Side-chain changes in a minibinder directed at an AtuA-like domain

A lone tryptophan stood among the strand residues that made up most of the binding site on the target, a bacterial AtuA-like ferredoxin-fold domain-containing protein. Against this surface, a 67-residue minibinder was varied one position at a time. All structures were computed, and every verdict on binding was a prediction drawn from a modelled interface, with nothing measured.

Target sequence: MARRIRLIDICHARSGDKGDASDISLFANDDAAWEIIRKHVTKERVAEYFSPVATGPVERWEVPNVQALKFVVHGALGGGAPRSLRSDNLGKTFAAALLRMEITVEE

Starting binder: NAEADLSPEERREVRMEALDLFMEMYERRYGPSSENIKKGLAIFQALVEAFGGDTAALLEALREAAQ

Predicted starting complex, target first:
Amino acid sequence: MARRIRLIDICHARSGDKGDASDISLFANDDAAWEIIRKHVTKERVAEYFSPVATGPVERWEVPNVQALKFVVHGALGGGAPRSLRSDNLGKTFAAALLRMEITVEE
Amino acid sequence: NAEADLSPEERREVRMEALDLFMEMYERRYGPSSENIKKGLAIFQALVEAFGGDTAALLEALREAAQ
């Protein structure tokens, strides 16, 4: 039997700016959540999820012994180099956006 | 092990802070290229193992190193 879940229900995330990219760290709340995000939150799913906004590739690394995934989403900041006093803060919204992703999990 | 005394939420927060602090120090030193991110993550995981999985102790050591 399948159910839909939101990432915010099973993990936490932080994000920030890396020039034109956003880096996102996604941390599972427990062992069960780790197995879910490791399987379902692929670089392809993240790339598709951000596609209209982010123009570049997505990189993904696993950090299993702290149950985390690390992403870099290239081209996330609209092709603008940070030239204004406030452009660096846009990367912080990507963690909040990622946590709203829904995935389907078999029970 | 100090991590064993933490709630699940506290354990996650310690892990988040430790990874973030280490990677910020590492990338500041060596640059944020994909190769350096990969190497930094591998070194971080080795440090977690060296601390026996005690990320609270690792975080304390990282904070002292950052001073």
């Amino acid at each position: 039997m399948a159910r839909r879940i939101r990432l915010i229900d099973i993990c936490h995330a932080r994000s920030g700016d890396k020039g034109d990219a956003s880096d996102i760290s996604l941390f599972a709340n427990d062992d069960a959540a780790w197995e879910i995000i490791r399987k379902h939150v692929t670089k392809e799913r993240v790339a598709e999820y951000f596609s209209p906004v982010a123009t570049g590739p997505v990189e993904r690394w696993e950090v299993p012994n702290v149950q985390a995934l690390k992403f870099v989403v290239h081209g996330a900041l609209g092709g603008g180099a940070p030239r204004s006093l406030r452009s660096d803060n846009l990367g912080k919204t990507f963690a909040a956006a990622l946590l709203r992703m829904e995935i389907t999990v078999e029970e | 092990n100090a991590e064993a005394d933490l709630s699940p939420e506290e354990r996650r927060e310690v892990r988040m802070e430790a990874l973030d602090l280490f990677m910020e120090m590492y990338e500041r030193r060596y640059g944020p290229s994909s190769e350096n991110i990969k190497k930094g993550l591998a070194i971080f995981q080795a440090l977690v193992e060296a601390f026996g999985g005690d990320t609270a102790a690792l975080l304390e050591a990282l904070r002292e190193a950052a001073q």

The binder met the target with two helices and the loop between them. Helix 1 lay across target Arg14 and Phe27, the loop approached target Lys18, and helix 2 ran from the tryptophan, Trp61, toward target Asn65 and Val66. Each variant was made from, and compared with, the best design so far, here called the template.

(1) The first variant carried glutamate in place of Asp20, a helix 1 residue that formed a salt bridge with target Arg14. As a result, predicted affinity was neither gained nor lost, and the template was kept. Glu20 hydrogen-bonded to target Ser25 instead, so one polar contact may have compensated for the other.

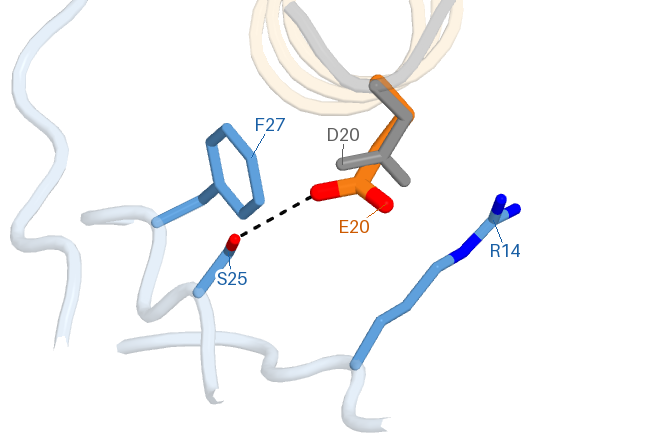
Glutamate (orange) in place of binder Asp20 (gray), with target Arg14, Ser25 and Phe27 (blue). These views use one predicted model apiece and draw its polar contacts as dashes; the description keeps to bonds found in a majority of the models.

(2) Glutamine was put in place of Met16, which rested against target Arg14 and Phe27 from helix 1. By the run's prediction, the change compromised binding. The variant could not be placed reliably on the target, leaving its contacts unknown. A polar amide was probably a poor substitute for methionine beside an aromatic ring.

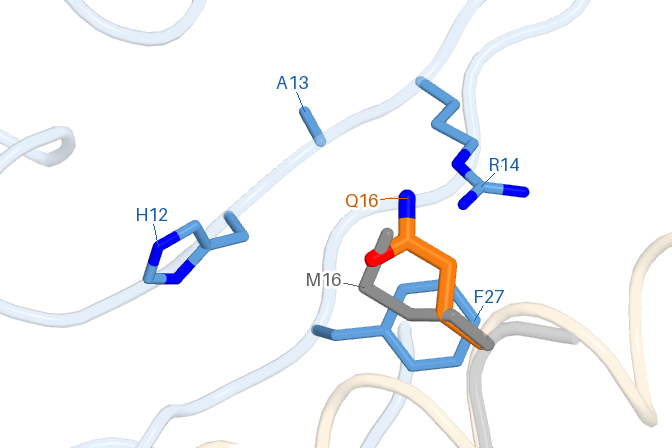
Glutamine in place of binder Met16, with target His12, Arg14 and Phe27.

(3) Asparagine was introduced in place of Asp54, a loop residue with no persistent target contact. In this model, the change left the binder far better at binding, and the variant became the template. Asn54 made no lasting contact either. A negative charge had been removed, but the contacts did not explain the gain.

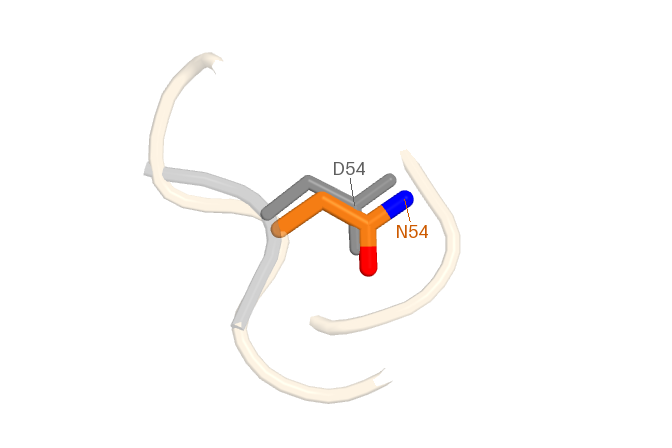
Asparagine in place of binder Asp54, with no target residue near enough to be drawn.

(4) Valine was tried in place of Ile37, which lay against target Trp61 from helix 2. The predicted effect on binding, judged against the template, was a reduction. Val37 still touched the tryptophan, and binder Glu49 gained a hydrogen bond to target Asn65. Being one carbon smaller, valine may have covered the indole ring less fully.

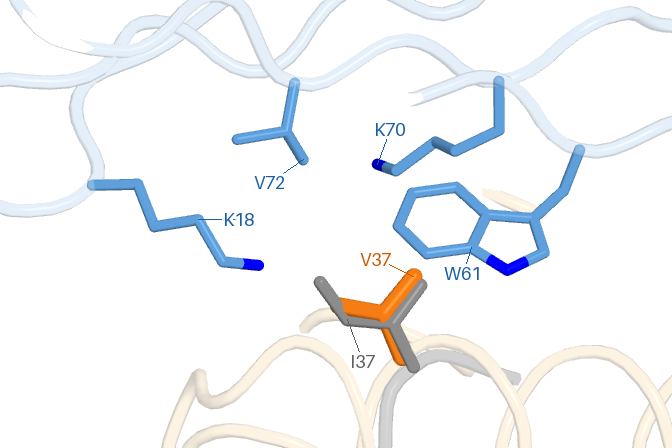
Valine in place of binder Ile37, with target Trp61, Lys70 and Val72.

(5) This variant had tyrosine in place of Pro32, a loop residue that only grazed target Lys18. As a result, predicted affinity was gained, and Tyr32 joined Asn54 in the template. The tyrosine packed against target Lys18 and Asp23 and hydrogen-bonded to the aspartate. Its ring and hydroxyl plausibly suited a patch offering both a lysine's hydrocarbon stem and a carboxylate.

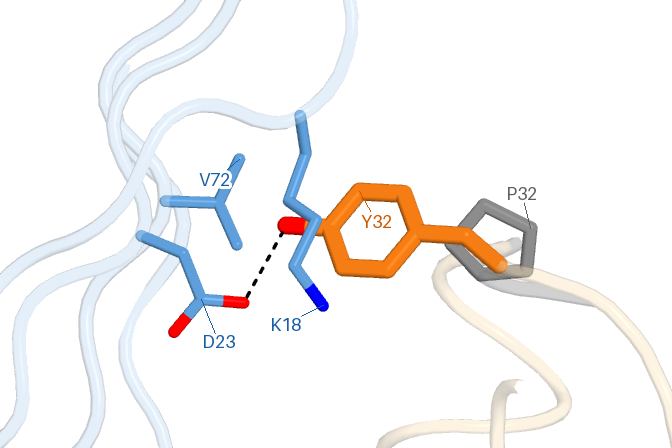
Tyrosine in place of binder Pro32, with target Lys18, Asp23 and Val72.

(6) Leucine was put in place of Ile37, which now contacted target Trp61 and Lys70. The change was computed to be neutral, and isoleucine was retained. Leu37 reached the same residues, suggesting that branching mattered little when size and hydrophobicity were preserved.

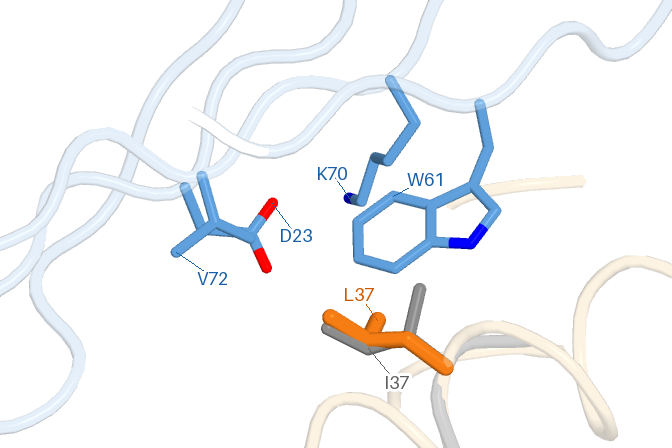
Leucine in place of binder Ile37, with target Trp61, Lys70 and Val72.

(7) Tyrosine was introduced in place of Asp20, the salt-bridge partner of target Arg14. In this model, the binder was left no better or worse at binding, and the change was not kept. Tyr20 leaned on the arginine, while binder Glu24 gained a salt bridge to target Lys18. Together these may have offset the lost charge pair.

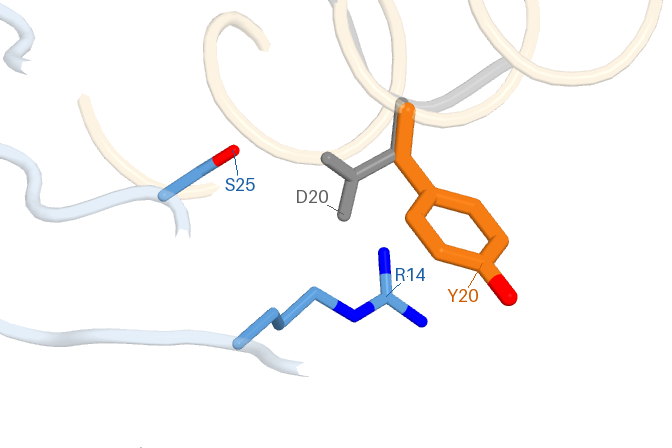
Tyrosine in place of binder Asp20, with target Arg14 and Ser25.

(8) In helix 2, tyrosine was tried in place of Val48, which touched target Asn65. The effect on modelled binding was a reduction. Tyr48 contacted target Asn65 and Val66 and hydrogen-bonded to the backbone of the former, while binder Arg12 gained a hydrogen bond to target His12. These additions did not explain the loss, although the large ring may have been awkward to accommodate.

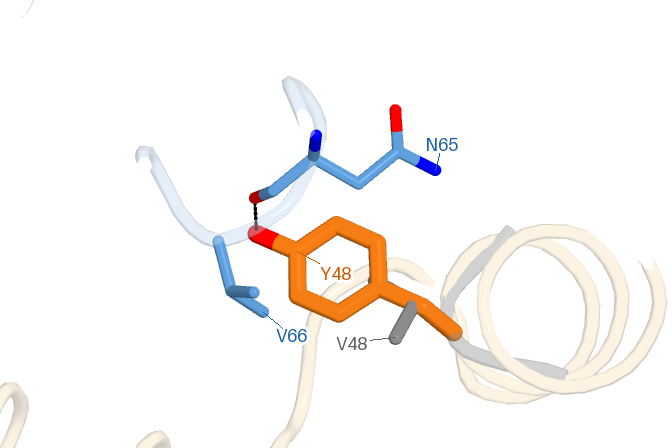
Tyrosine in place of binder Val48, with target Asn65 and Val66.

(9) In helix 1, tyrosine was put in place of Arg15, which lay against target Phe27 and Val66 and hydrogen-bonded to Gln67. Predicted affinity was lost as a result. Tyr15 kept both packing partners but not the hydrogen bond. That loss probably outweighed adjustments elsewhere, including a new bond from binder Arg12 to target His12 and relief of the like-charge approach between binder Glu27 and target Asp23.

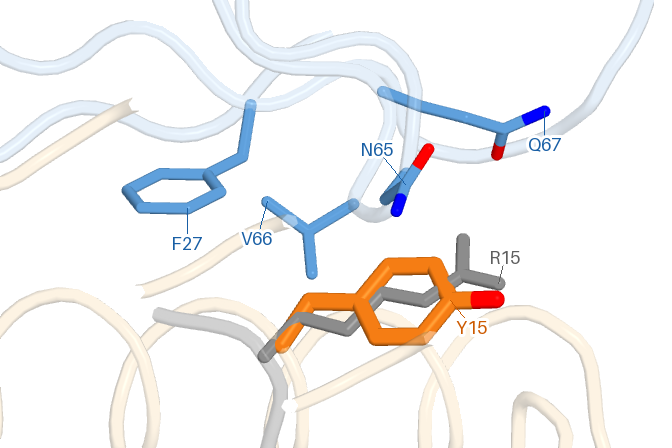
Tyrosine in place of binder Arg15, with target Phe27, Val66 and Gln67.

(10) Methionine was introduced in place of Tyr32, which contacted target Lys18 and hydrogen-bonded to Asp23. In the run's predictions, this appeared to compromise binding. Met32 touched only the lysine, suggesting that the tyrosine owed part of its advantage to the aspartate.

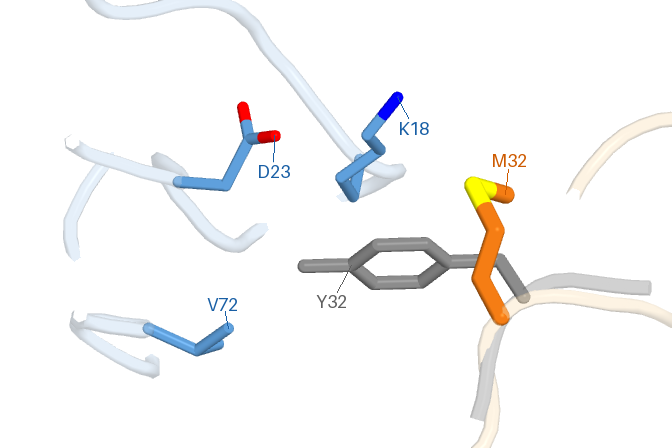
Methionine in place of binder Tyr32, with target Lys18, Asp23 and Val72.

(11) This variant carried arginine in place of Ile37, the neighbour of target Trp61 and Lys70. In this model, it left the binder far worse at binding. Arg37 contacted target Trp61 and Val72, but binder Tyr32 lost its hold on target Asp23, and binder Leu41 parted from target Val63. A long cation near target Lys70 seemed to have unsettled the surrounding interface.

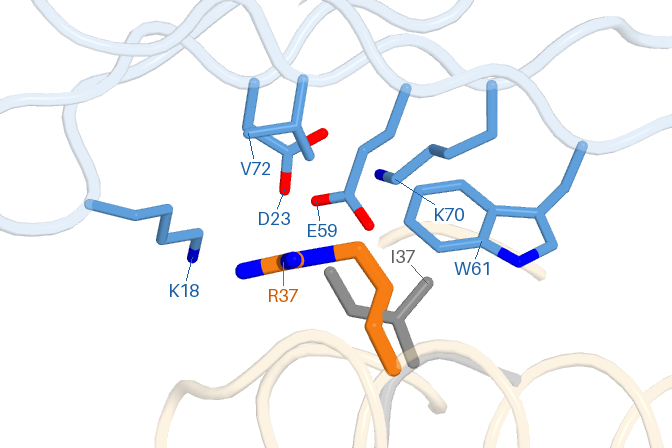
Arginine in place of binder Ile37, with target Asp23, Trp61, Lys70 and Val72.

(12) Arginine was next put in place of Tyr32, which spanned target Lys18 and Asp23. Judged against the template, the computed effect was a reduction in binding. Arg32 rested on the lysine without pairing with the aspartate, so its positive charge apparently brought no useful partner.

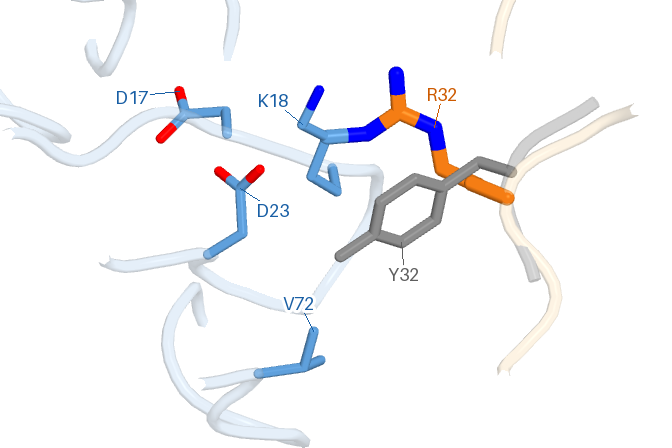
Arginine in place of binder Tyr32, with target Asp17, Lys18 and Asp23.

(13) Asparagine was tried in place of Ala2, which sat near the binder's amino terminus without a stable target contact. Predicted affinity neither rose nor fell, and alanine was retained. Asn2 likewise found no partner. Binder Glu24 paired with target Lys18 and binder Val48 reached target Val66, with no evident benefit.

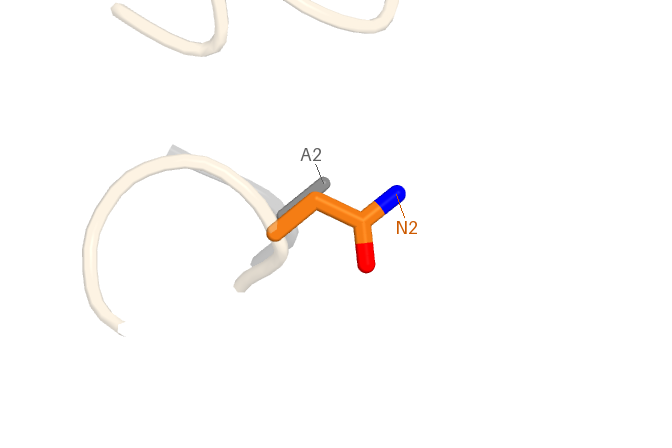
Asparagine in place of binder Ala2, with no target residue near enough to be drawn.

(14) Lysine was introduced in place of Tyr32, the loop's contact with target Lys18 and Asp23. The run predicted weaker binding. Lys32 formed a salt bridge with the aspartate but did not pack against target Lys18, which also lost its salt bridge to binder Glu27. As with methionine and arginine, engaging only one of tyrosine's partners appeared insufficient.

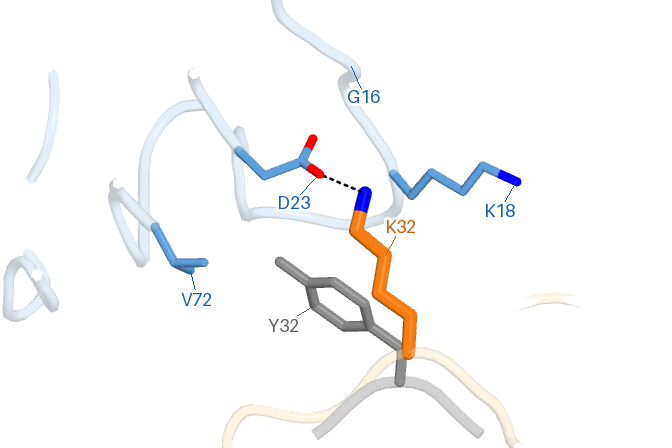
Lysine in place of binder Tyr32, with target Lys18, Asp23 and Val72.

(15) In helix 1, lysine was put in place of Leu19, which sat against target Phe27. In this model, the binder became far worse at binding. No dependable bound arrangement emerged, but the cost of burying a charge against a phenyl ring was a likely cause.

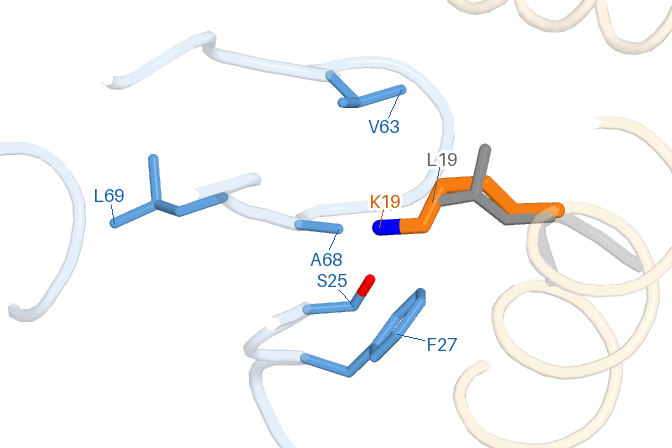
Lysine in place of binder Leu19, overlaid on the template's pose, with target Ser25, Phe27, Val63 and Ala68.

(16) Histidine was tried in place of Val48, beside target Asn65. Its predicted effect on binding was neutral, and valine stayed. His48 preserved the contact, and binder Gln45 gained a hydrogen bond to the backbone of that asparagine. The position apparently tolerated a ring smaller than tyrosine's.

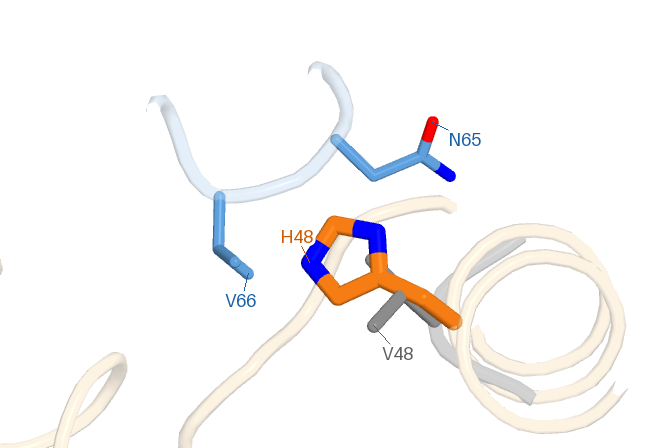
Histidine in place of binder Val48, with target Asn65 and Val66.

(17) Proline was introduced in place of Leu41, which nestled against target Trp61, Val63 and Lys70 from helix 2. As a result, much predicted affinity was lost. The variant's position on the target was uncertain. Proline lacks both leucine's reach and a backbone amide hydrogen, so it probably disturbed the packing and the helix together.

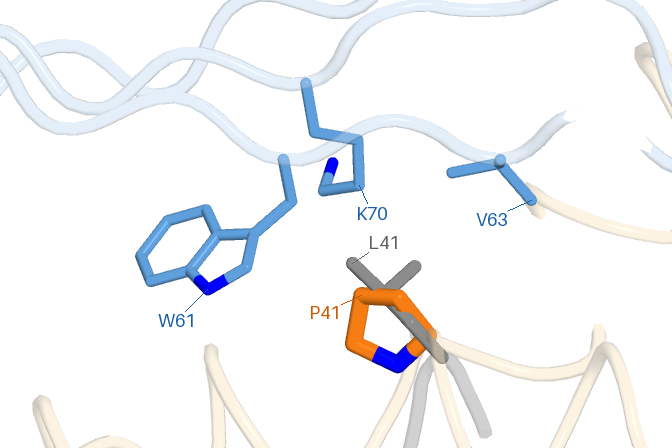
Proline in place of binder Leu41, with target Trp61, Val63 and Lys70.

(18) Arginine was put in place of Phe44, a helix 2 residue in contact with target Val66. By the run's prediction, binding was severely compromised. The complex was too uncertain for contacts to be assigned, but a charged group presumably suited this nonpolar patch poorly.

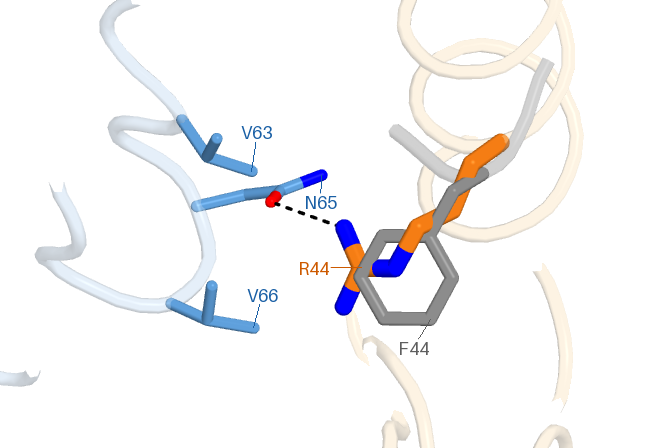
Arginine in place of binder Phe44, with target Val63, Asn65 and Val66.

The best design overall was variant 5, which carried asparagine in place of Asp54 and tyrosine in place of Pro32. It was predicted to bind far better than the starting binder, and its interface was modelled with confidence.

Final binder: NAEADLSPEERREVRMEALDLFMEMYERRYGYSSENIKKGLAIFQALVEAFGGNTAALLEALREAAQ

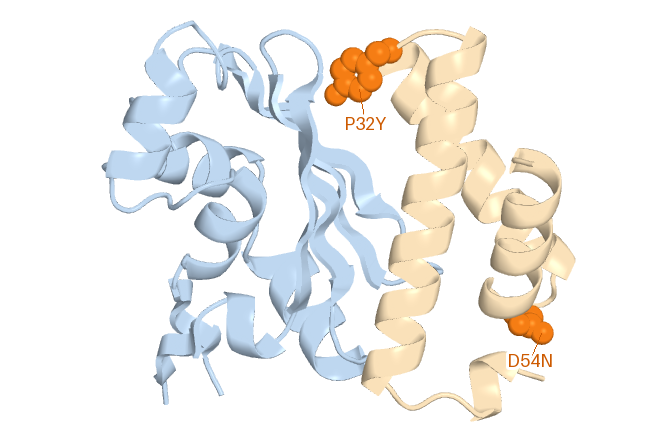
The final complex, with the target in pale blue, the binder in pale orange, and binder Tyr32 and Asn54 as orange spheres.

Taken together, the predictions favored a hydrophobic centre, with binder Met16 and Leu19 on target Phe27, binder Ile37 and Leu41 on target Trp61, and binder Phe44 on target Val66. Position 37 accepted leucine as readily as isoleucine, but fared worse with valine. Glutamine at 16 was also disfavored, and the largest predicted losses came from positive charge at 19, 37 or 44 and proline at 41.

Around that centre, the predictions favored arginine over tyrosine at binder position 15, where it bonded to target Gln67. At position 32 they favored tyrosine, the only residue tried there that engaged both target Lys18 and Asp23. Binder position 20 tolerated aspartate, glutamate or tyrosine, while position 48 accepted valine or histidine but not tyrosine. Away from the interface, asparagine was strongly preferred to aspartate at binder position 54, for reasons the contacts did not reveal.